# Editing a minibinder against lipid A deacylase

Target, bacterial lipid A deacylase: MKKLQLATNLVIPTLISLASPMLHAQPVQSSTTALYLQYGSAEHGTDSWAGGIMLPWNWSYALGPGRMTGYWDLSLSRWSSDYQGGNRSTWVLGAQPTLRWRPAQGLSPWFLQAGLGLSYATNHRYISDHKEFSTRYNFASHIGIGYLFGEQLKNEISLRFEHQSNAGIKRPNPGENFLQLRYARHF

Starting binder: DDDDDFDDWLERLKETAEERMKELLDALKSGDLNFTPFENIENIEIIFFYYVFFGGGEPFNRLMNYLA

Co-folded model of the target and the binder:
Amino acid sequence: MKKLQLATNLVIPTLISLASPMLHAQPVQSSTTALYLQYGSAEHGTDSWAGGIMLPWNWSYALGPGRMTGYWDLSLSRWSSDYQGGNRSTWVLGAQPTLRWRPAQGLSPWFLQAGLGLSYATNHRYISDHKEFSTRYNFASHIGIGYLFGEQLKNEISLRFEHQSNAGIKRPNPGENFLQLRYARHF
Amino acid sequence: DDDDDFDDWLERLKETAEERMKELLDALKSGDLNFTPFENIENIEIIFFYYVFFGGGEPFNRLMNYLA
Repeated sequence: MKKLQLATNLVIPTLISLASPMLHAQPVQSSTTALYLQYGSAEHGTDSWAGGIMLPWNWSYALGPGRMTGYWDLSLSRWSSDYQGGNRSTWVLGAQPTLRWRPAQGLSPWFLQAGLGLSYATNHRYISDHKEFSTRYNFASHIGIGYLFGEQLKNEISLRFEHQSNAGIKRPNPGENFLQLRYARHF
Repeated sequence: DDDDDFDDWLERLKETAEERMKELLDALKSGDLNFTPFENIENIEIIFFYYVFFGGGEPFNRLMNYLA
């Protein structure tokens, strides 16, 4: 497989095609609003605690043997880094539209998801002894897998990999990668 | 405030995204199958958010038409 062909076929159209040409008015078999708590770990000792809200969109779409839905992920995170012999906290707001796919025509408790959005460091740029972000506005993207459980499937746990950077708009731009564990409760 | 972060961020987004789309289009026309900016999720992010903030623009539309 040629590297350019793979990137063209896999990365660029993934989010665009999932959002764009599939809109027909279908009854919403809706997800519900959720609140969550999340812990994440990055390299060089940086970690994060986050809380947020998942606000479901009003559509769904059959995709192969499963069903695609989406939600707005609105978060507040505290990134804790080692800096100059102390601890530095960076408070990060996030807004990440997220697409979720559930097998078995939407009835599986398993799901896969991916999101692409923005973040804003509210108090200062993220800096550690190993990394310095040049911007307070950054892109955020993630992929994730999770499992719904409990009565009426109101609980979920997920494992997420999230990347944040400014995509080279301003340097230095080392980026940060988090492995995250989330618990969410639907209402 | 004097650093005006959001407007500056948008201007940098525009400039960087247009540069990346031109590089990608040039690589596609020349047959360069090792074009590294296209392999990076960050290029997807910047191209996507250029569309979001600037409505697609001519460089974005040319790239999407070429890929279709």

Every structure and binding outcome here is computed, and none is measured.

## E42->N, F49->W and F53->W

Q: In the binder's second helix, E42 hydrogen-bonds to target H163 and S165, F49 lies against target L116, G117, L118 and F139, and F53 also meets L118. Is the E42->N, F49->W, F53->W variant predicted to gain or lose affinity against the reference, meaning the best design so far, here the starting binder?

A: It loses much of its predicted affinity, and no reliable pose emerges. Asparagine may be too short for the hydrogen bonds, or the tryptophans too bulky, but the edits cannot be judged separately.

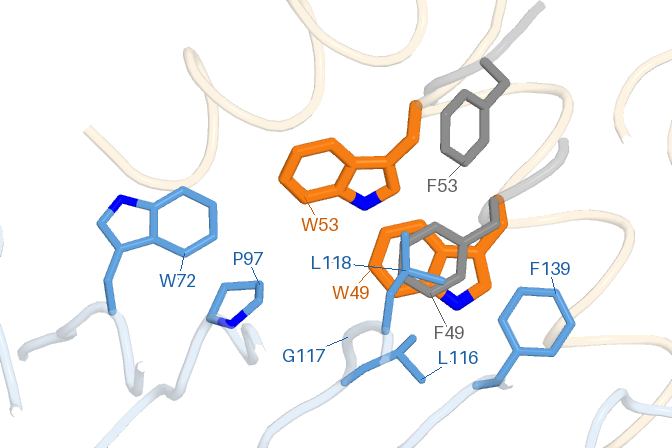
F49->W and F53->W near target L116, L118 and F139, with old side chains gray, new ones orange and target residues blue. Only one of the repeated predictions is pictured each time, with dashes for its possible hydrogen bonds; some don't hold up in repeat predictions, and the text doesn't count them.

## D5->K, R20->F and F49->R

Q: Binder D5 sits in a loop without a steady partner, R20 in the first helix hydrogen-bonds to the backbone of target A167, and F49 covers the target's L116–L118 stretch. Are D5->K, R20->F and F49->R expected to disrupt association?

A: Yes, modelled association is severely disrupted. Burying arginine's charge against nonpolar side chains is a plausible cause, though phenylalanine at position 20 also gives up a side-chain hydrogen bond donor.

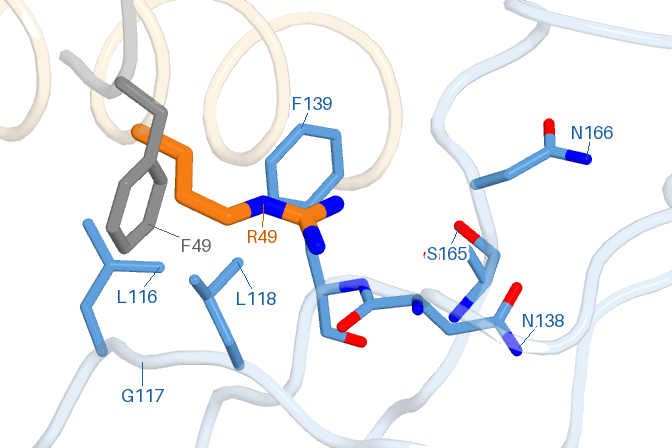
F49->R with target L116, G117, L118 and F139.

## L67->K

Q: L67, in the binder's third helix, rests on target T8. Does L67->K make the binder stickier in the prediction?

A: No, it is predicted to be far less sticky, with no settled placement. A charged lysine may suit this spot poorly, although so modest a contact hardly explains so large a loss.

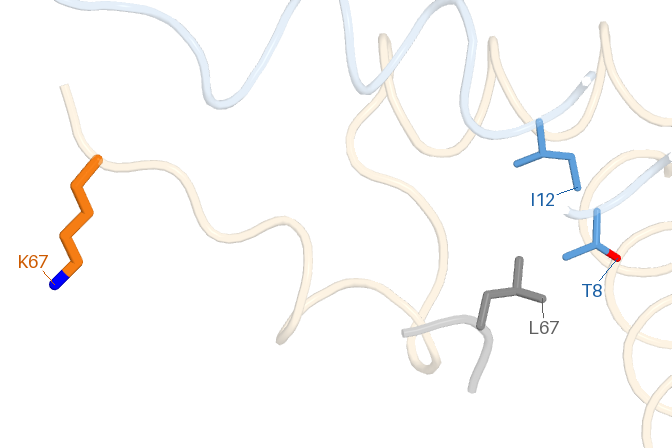
L67->K with target T8 and I12.

## L24->F

Q: L24, in the binder's first helix, makes no lasting contact with the target. What is the binding consequence of L24->F?

A: Greatly reduced binding is predicted. Target contacts do not explain this; perhaps the larger ring disturbs the packing of the binder's own helices.

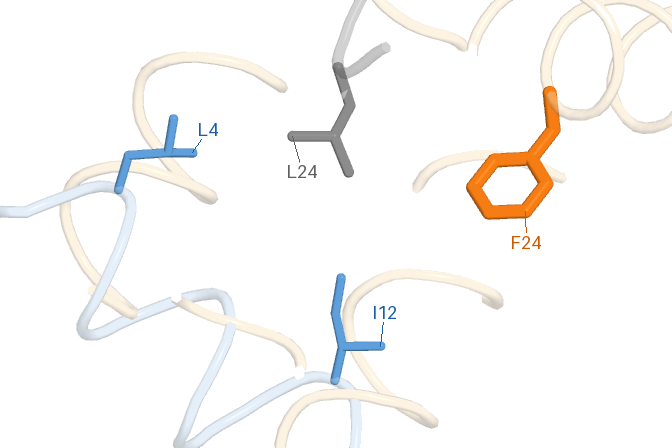
L24->F with target L4 and I12.

## W9->L, I41->S and L67->T

Q: W9, in the binder's first helix, nestles among target L118, Y137, F139 and I169 and hydrogen-bonds to the Y137 backbone. Binder I41 grazes target S141 and H163, while binder L67 meets target T8. How do W9->L, I41->S and L67->T rate together?

A: Very harmful, most likely, as the prediction yields no dependable complex. All three remove nonpolar surface. The lost ring at position 9 is a reasonable suspect, but this variant does not isolate it.

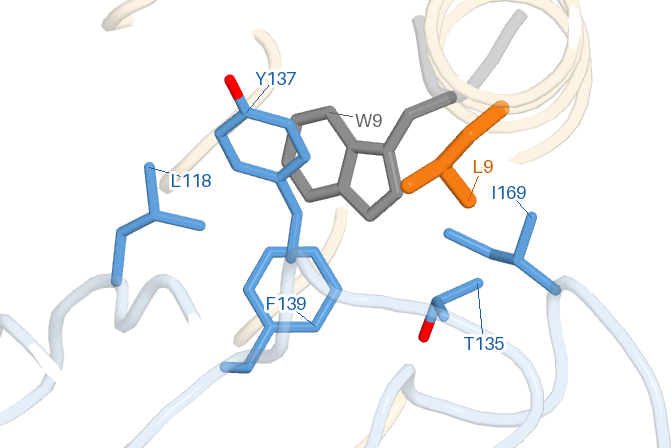
W9->L with target L118, Y137, F139 and I169.

## L33->I

Q: Binder L33 lies in a loop and has no steady target partner. Does the L33->I variant gain or lose affinity?

A: It loses predicted affinity heavily, for no reason the contacts reveal. Isoleucine branches closer to the backbone than leucine, which might restrict the shape of the loop.

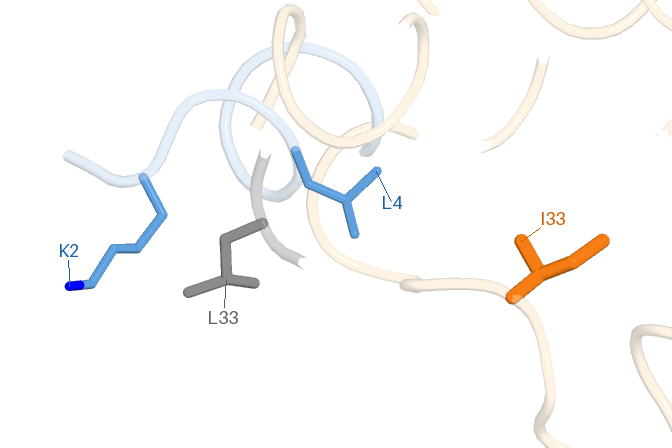
L33->I with target K2 and L4.

## E45->W

Q: E45, in the binder's second helix, lies along target L116 and F139 and hydrogen-bonds to target S141. Does E45->W disrupt association?

A: Yes, computed association is badly disrupted. Glutamate offers a short carbon stem for packing and a polar tip for the serine. Tryptophan probably cannot reproduce that arrangement and may crowd the site.

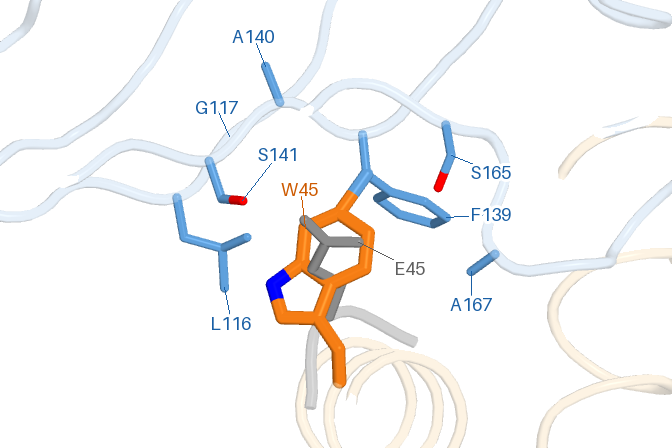
E45->W with target L116, F139 and S141.

## W9->V

Q: Binder W9 spreads its rings across target L118, Y137, F139 and I169. Is W9->V alone expected to make the binder stickier?

A: No, the variant is modelled as much less sticky and has no clear pose. Valine is nonpolar, but probably too short to reach across this patch.

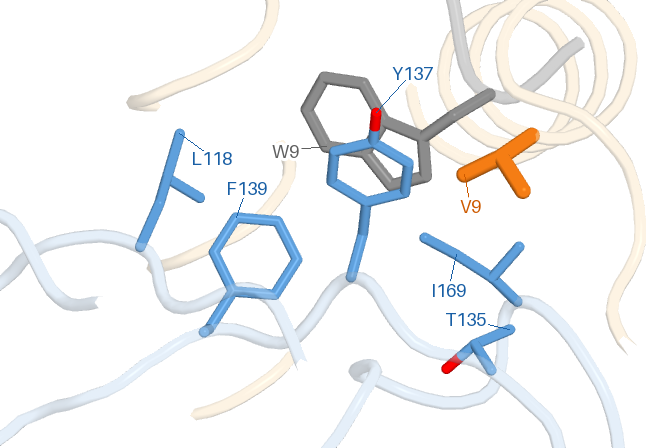
W9->V with target L118, Y137, F139 and I169.

## F49->V

Q: Binder F49 sits over target G117, among target L116, L118 and F139. What does F49->V mean for binding?

A: Predicted binding is sharply reduced. Glycine has no side chain, so it can leave a hollow on a strand's surface. A phenyl ring plausibly fills that space where valine falls short.

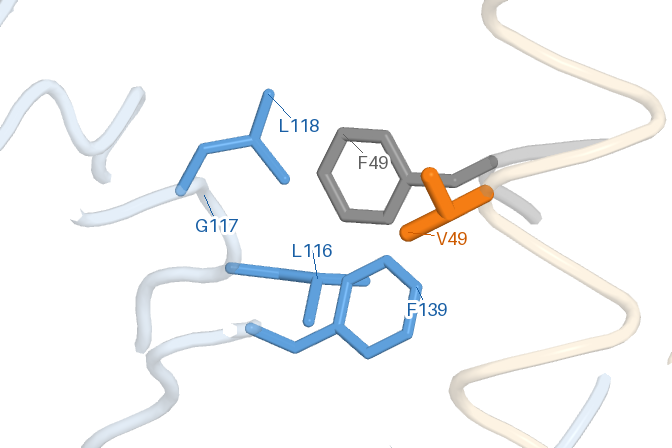
F49->V with target L116, G117, L118 and F139.

## W9->F

Q: Besides its nonpolar contacts, binder W9 makes a hydrogen bond to the backbone of target Y137. How does W9->F rate against the reference, still the starting design?

A: Beneficial, most likely: predicted binding improves, and this variant becomes the reference. F9 keeps target Y137, F139 and I169, without the hydrogen bond or, in this model, L118. The binder shifts, bringing its D4 against target T135 and its I46 against target A167. A smaller aromatic ring may let the helices settle better while preserving the reach that valine lacks.

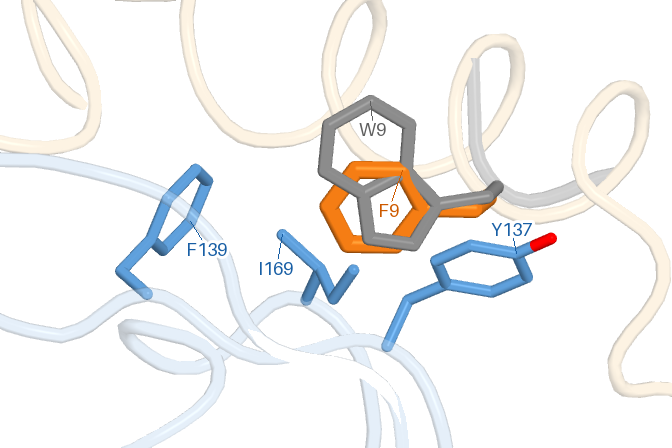
W9->F with target Y137, F139 and I169.

## I46->L

Q: I46, in the binder's second helix, now touches target A167. Does the I46->L variant gain or lose affinity?

A: It gains predicted affinity, and the edit is carried forward. L46 still meets A167, while binder D4 trades target T135 for a salt bridge with target R136. Leucine generally suits helices better than isoleucine, and either that or the distant charge pair could contribute.

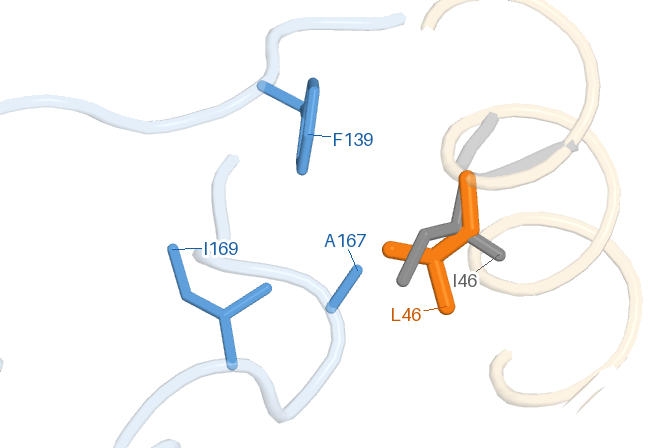
I46->L with target F139, A167 and I169.

## L13->Y, R20->I and L28->N

Q: Along the binder's first helix, L13 now leans on target F139, R20 only brushes target A167, and L28 has no regular partner. Do L13->Y, R20->I and L28->N disrupt association?

A: Yes, association is predicted to suffer greatly, so the reference stands. Tyrosine may crowd F139, or isoleucine and asparagine may weaken the helix; no single edit can be blamed.

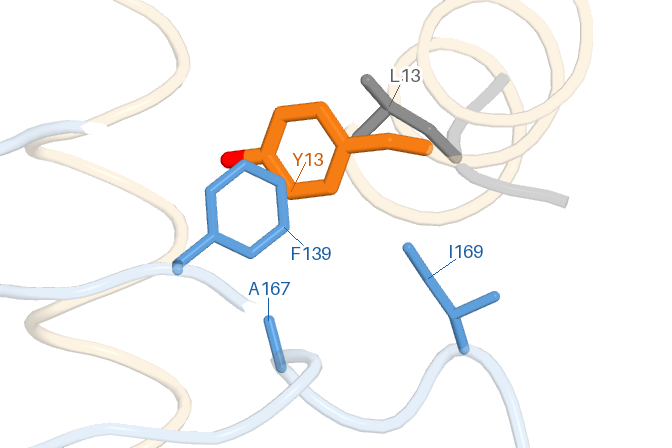
L13->Y with target F139, A167 and I169.

## R12->V

Q: R12, in the binder's first helix, lies against target I169 and K170, putting two positive charges close together. Is R12->V predicted to make the binder stickier?

A: No, far less sticky, with no convincing modelled pose. Any relief from repulsion seems outweighed, perhaps because valine lacks arginine's long packing surface and supports a helix less well.

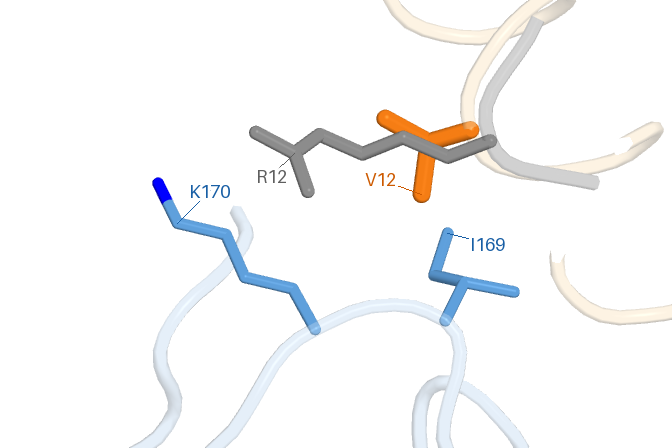
R12->V with target I169 and K170.

## D5->S, E15->K and F38->L

Q: Binder D5 skims target Y137, and binder E15 in the first helix has no steady contact. F38, in the binder's second helix, now meets target F161, H163 and N177. What is the binding consequence of D5->S, E15->K and F38->L?

A: Enhanced binding is predicted, and all three edits enter the reference. S5 still skims Y137, K15 remains unpartnered, and L38 keeps only H163. Binder D4 moves its salt bridge from target R136 to K170. The altered charges or the smaller side chain may improve the fit, but the credit belongs to the set.

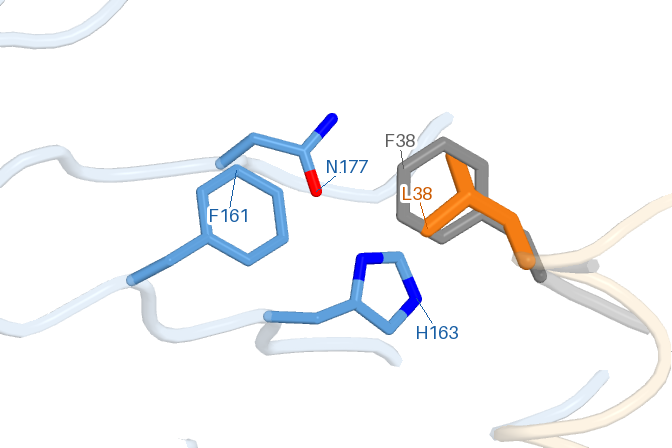
F38->L with target F161, H163 and N177.

## P37->G

Q: P37, early in the binder's second helix, has no sustained contact with the target. How does P37->G rate?

A: Harmful, most likely: computed binding weakens, and proline stays. Binder I41 gains contact with target S141, while binder L38 leaves target H163. Flexible glycine may loosen the helix end that positions L38.

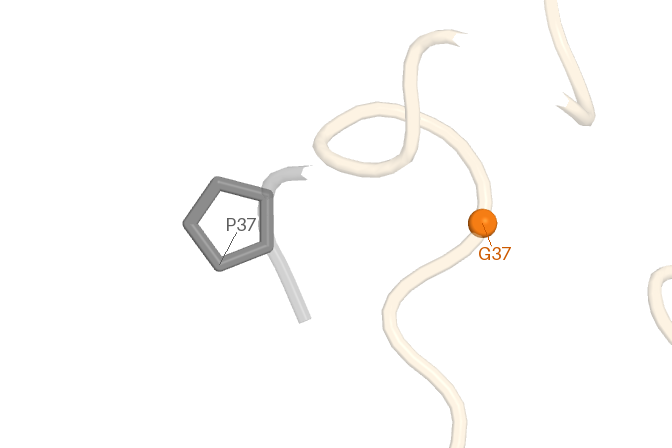
P37->G, with no target residue near enough to draw.

## L24->Q

Q: Binder L24 still has no steady target partner. Does the L24->Q variant gain or lose affinity?

A: It loses predicted affinity and is set aside. Q24 finds no partner either, yet the pose shifts. Since both phenylalanine and glutamine fare worse here, leucine's size and nonpolar character may support the binder's fold.

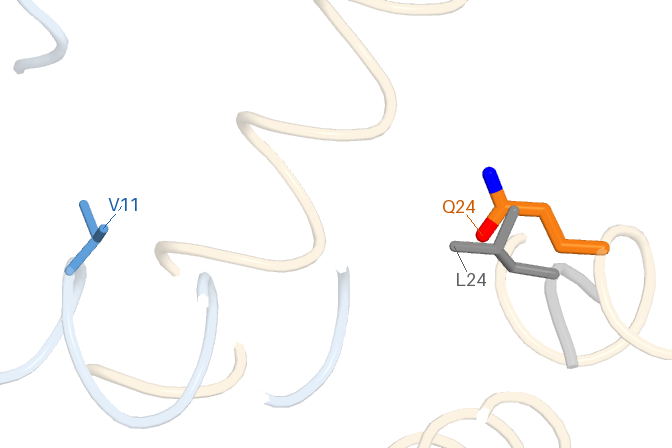
L24->Q with target V11.

## E11->K

Q: E11, in the binder's first helix, makes no consistent target contact. Does the charge reversal E11->K disrupt association?

A: No, predicted association is about the same, and the reference is retained. K11 also lacks a partner, though the binder shifts and its F9 loses a contact with target L118 that is present in the reference. Position 11 probably faces solvent, where either charge is acceptable.

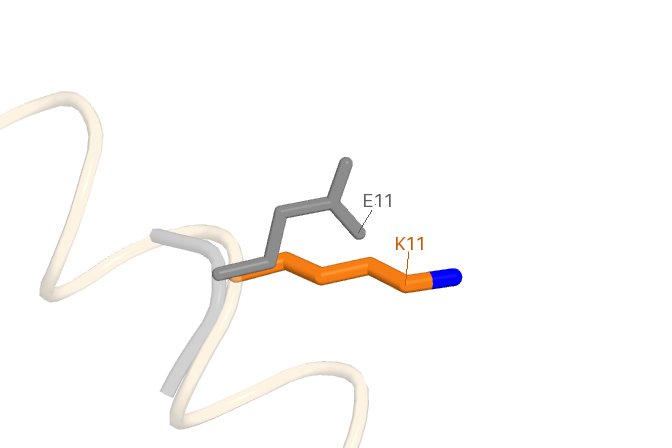
E11->K, with no target residue near enough to draw.

## What this target wants from a binder

The best design carries D5->S, W9->F, E15->K, F38->L and I46->L. It is predicted to bind far better than the start, with a confidently modelled interface.

Final binder: DDDDSFDDFLERLKKTAEERMKELLDALKSGDLNFTPLENIENIELIFFYYVFFGGGEPFNRLMNYLA

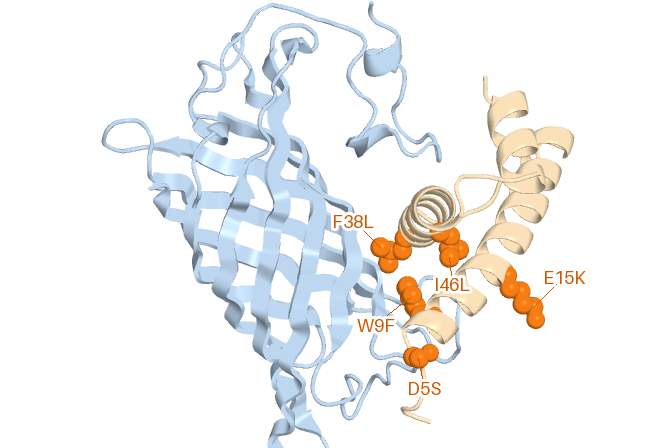
The final complex, with the target pale blue, the binder pale orange and side chains that differ from the start as orange spheres.

The predictions favor nonpolar cover for the target's strand residues L116, G117, L118, Y137 and F139 and its loop residue I169. Aromatic rings at binder positions 9 and 49 appear central: phenylalanine does best among the residues tried, and valine fares poorly at both. Binder F6, L13, T16, F48 and F53 extend this cover, and leucine is preferred to isoleucine at position 46, which finally touches target F139 and A167.

Beside that patch, the models favor polar partners. Binder E45 hydrogen-bonds to target S141, and binder E42 to target H163 and S165, although E42 is never edited alone. Binder L38 also rests on H163. At the target's loop, binder D4 pairs with K170, and the long side chain of binder R12 is preferred to valine despite the neighboring positive charge.

The predictions argue against shrinking the central rings to small side chains, putting tryptophan at binder position 45 or placing lysine at 67. They also favor keeping binder L24, L33 and P37: a residue with no steady target contact may still hold the interface in shape.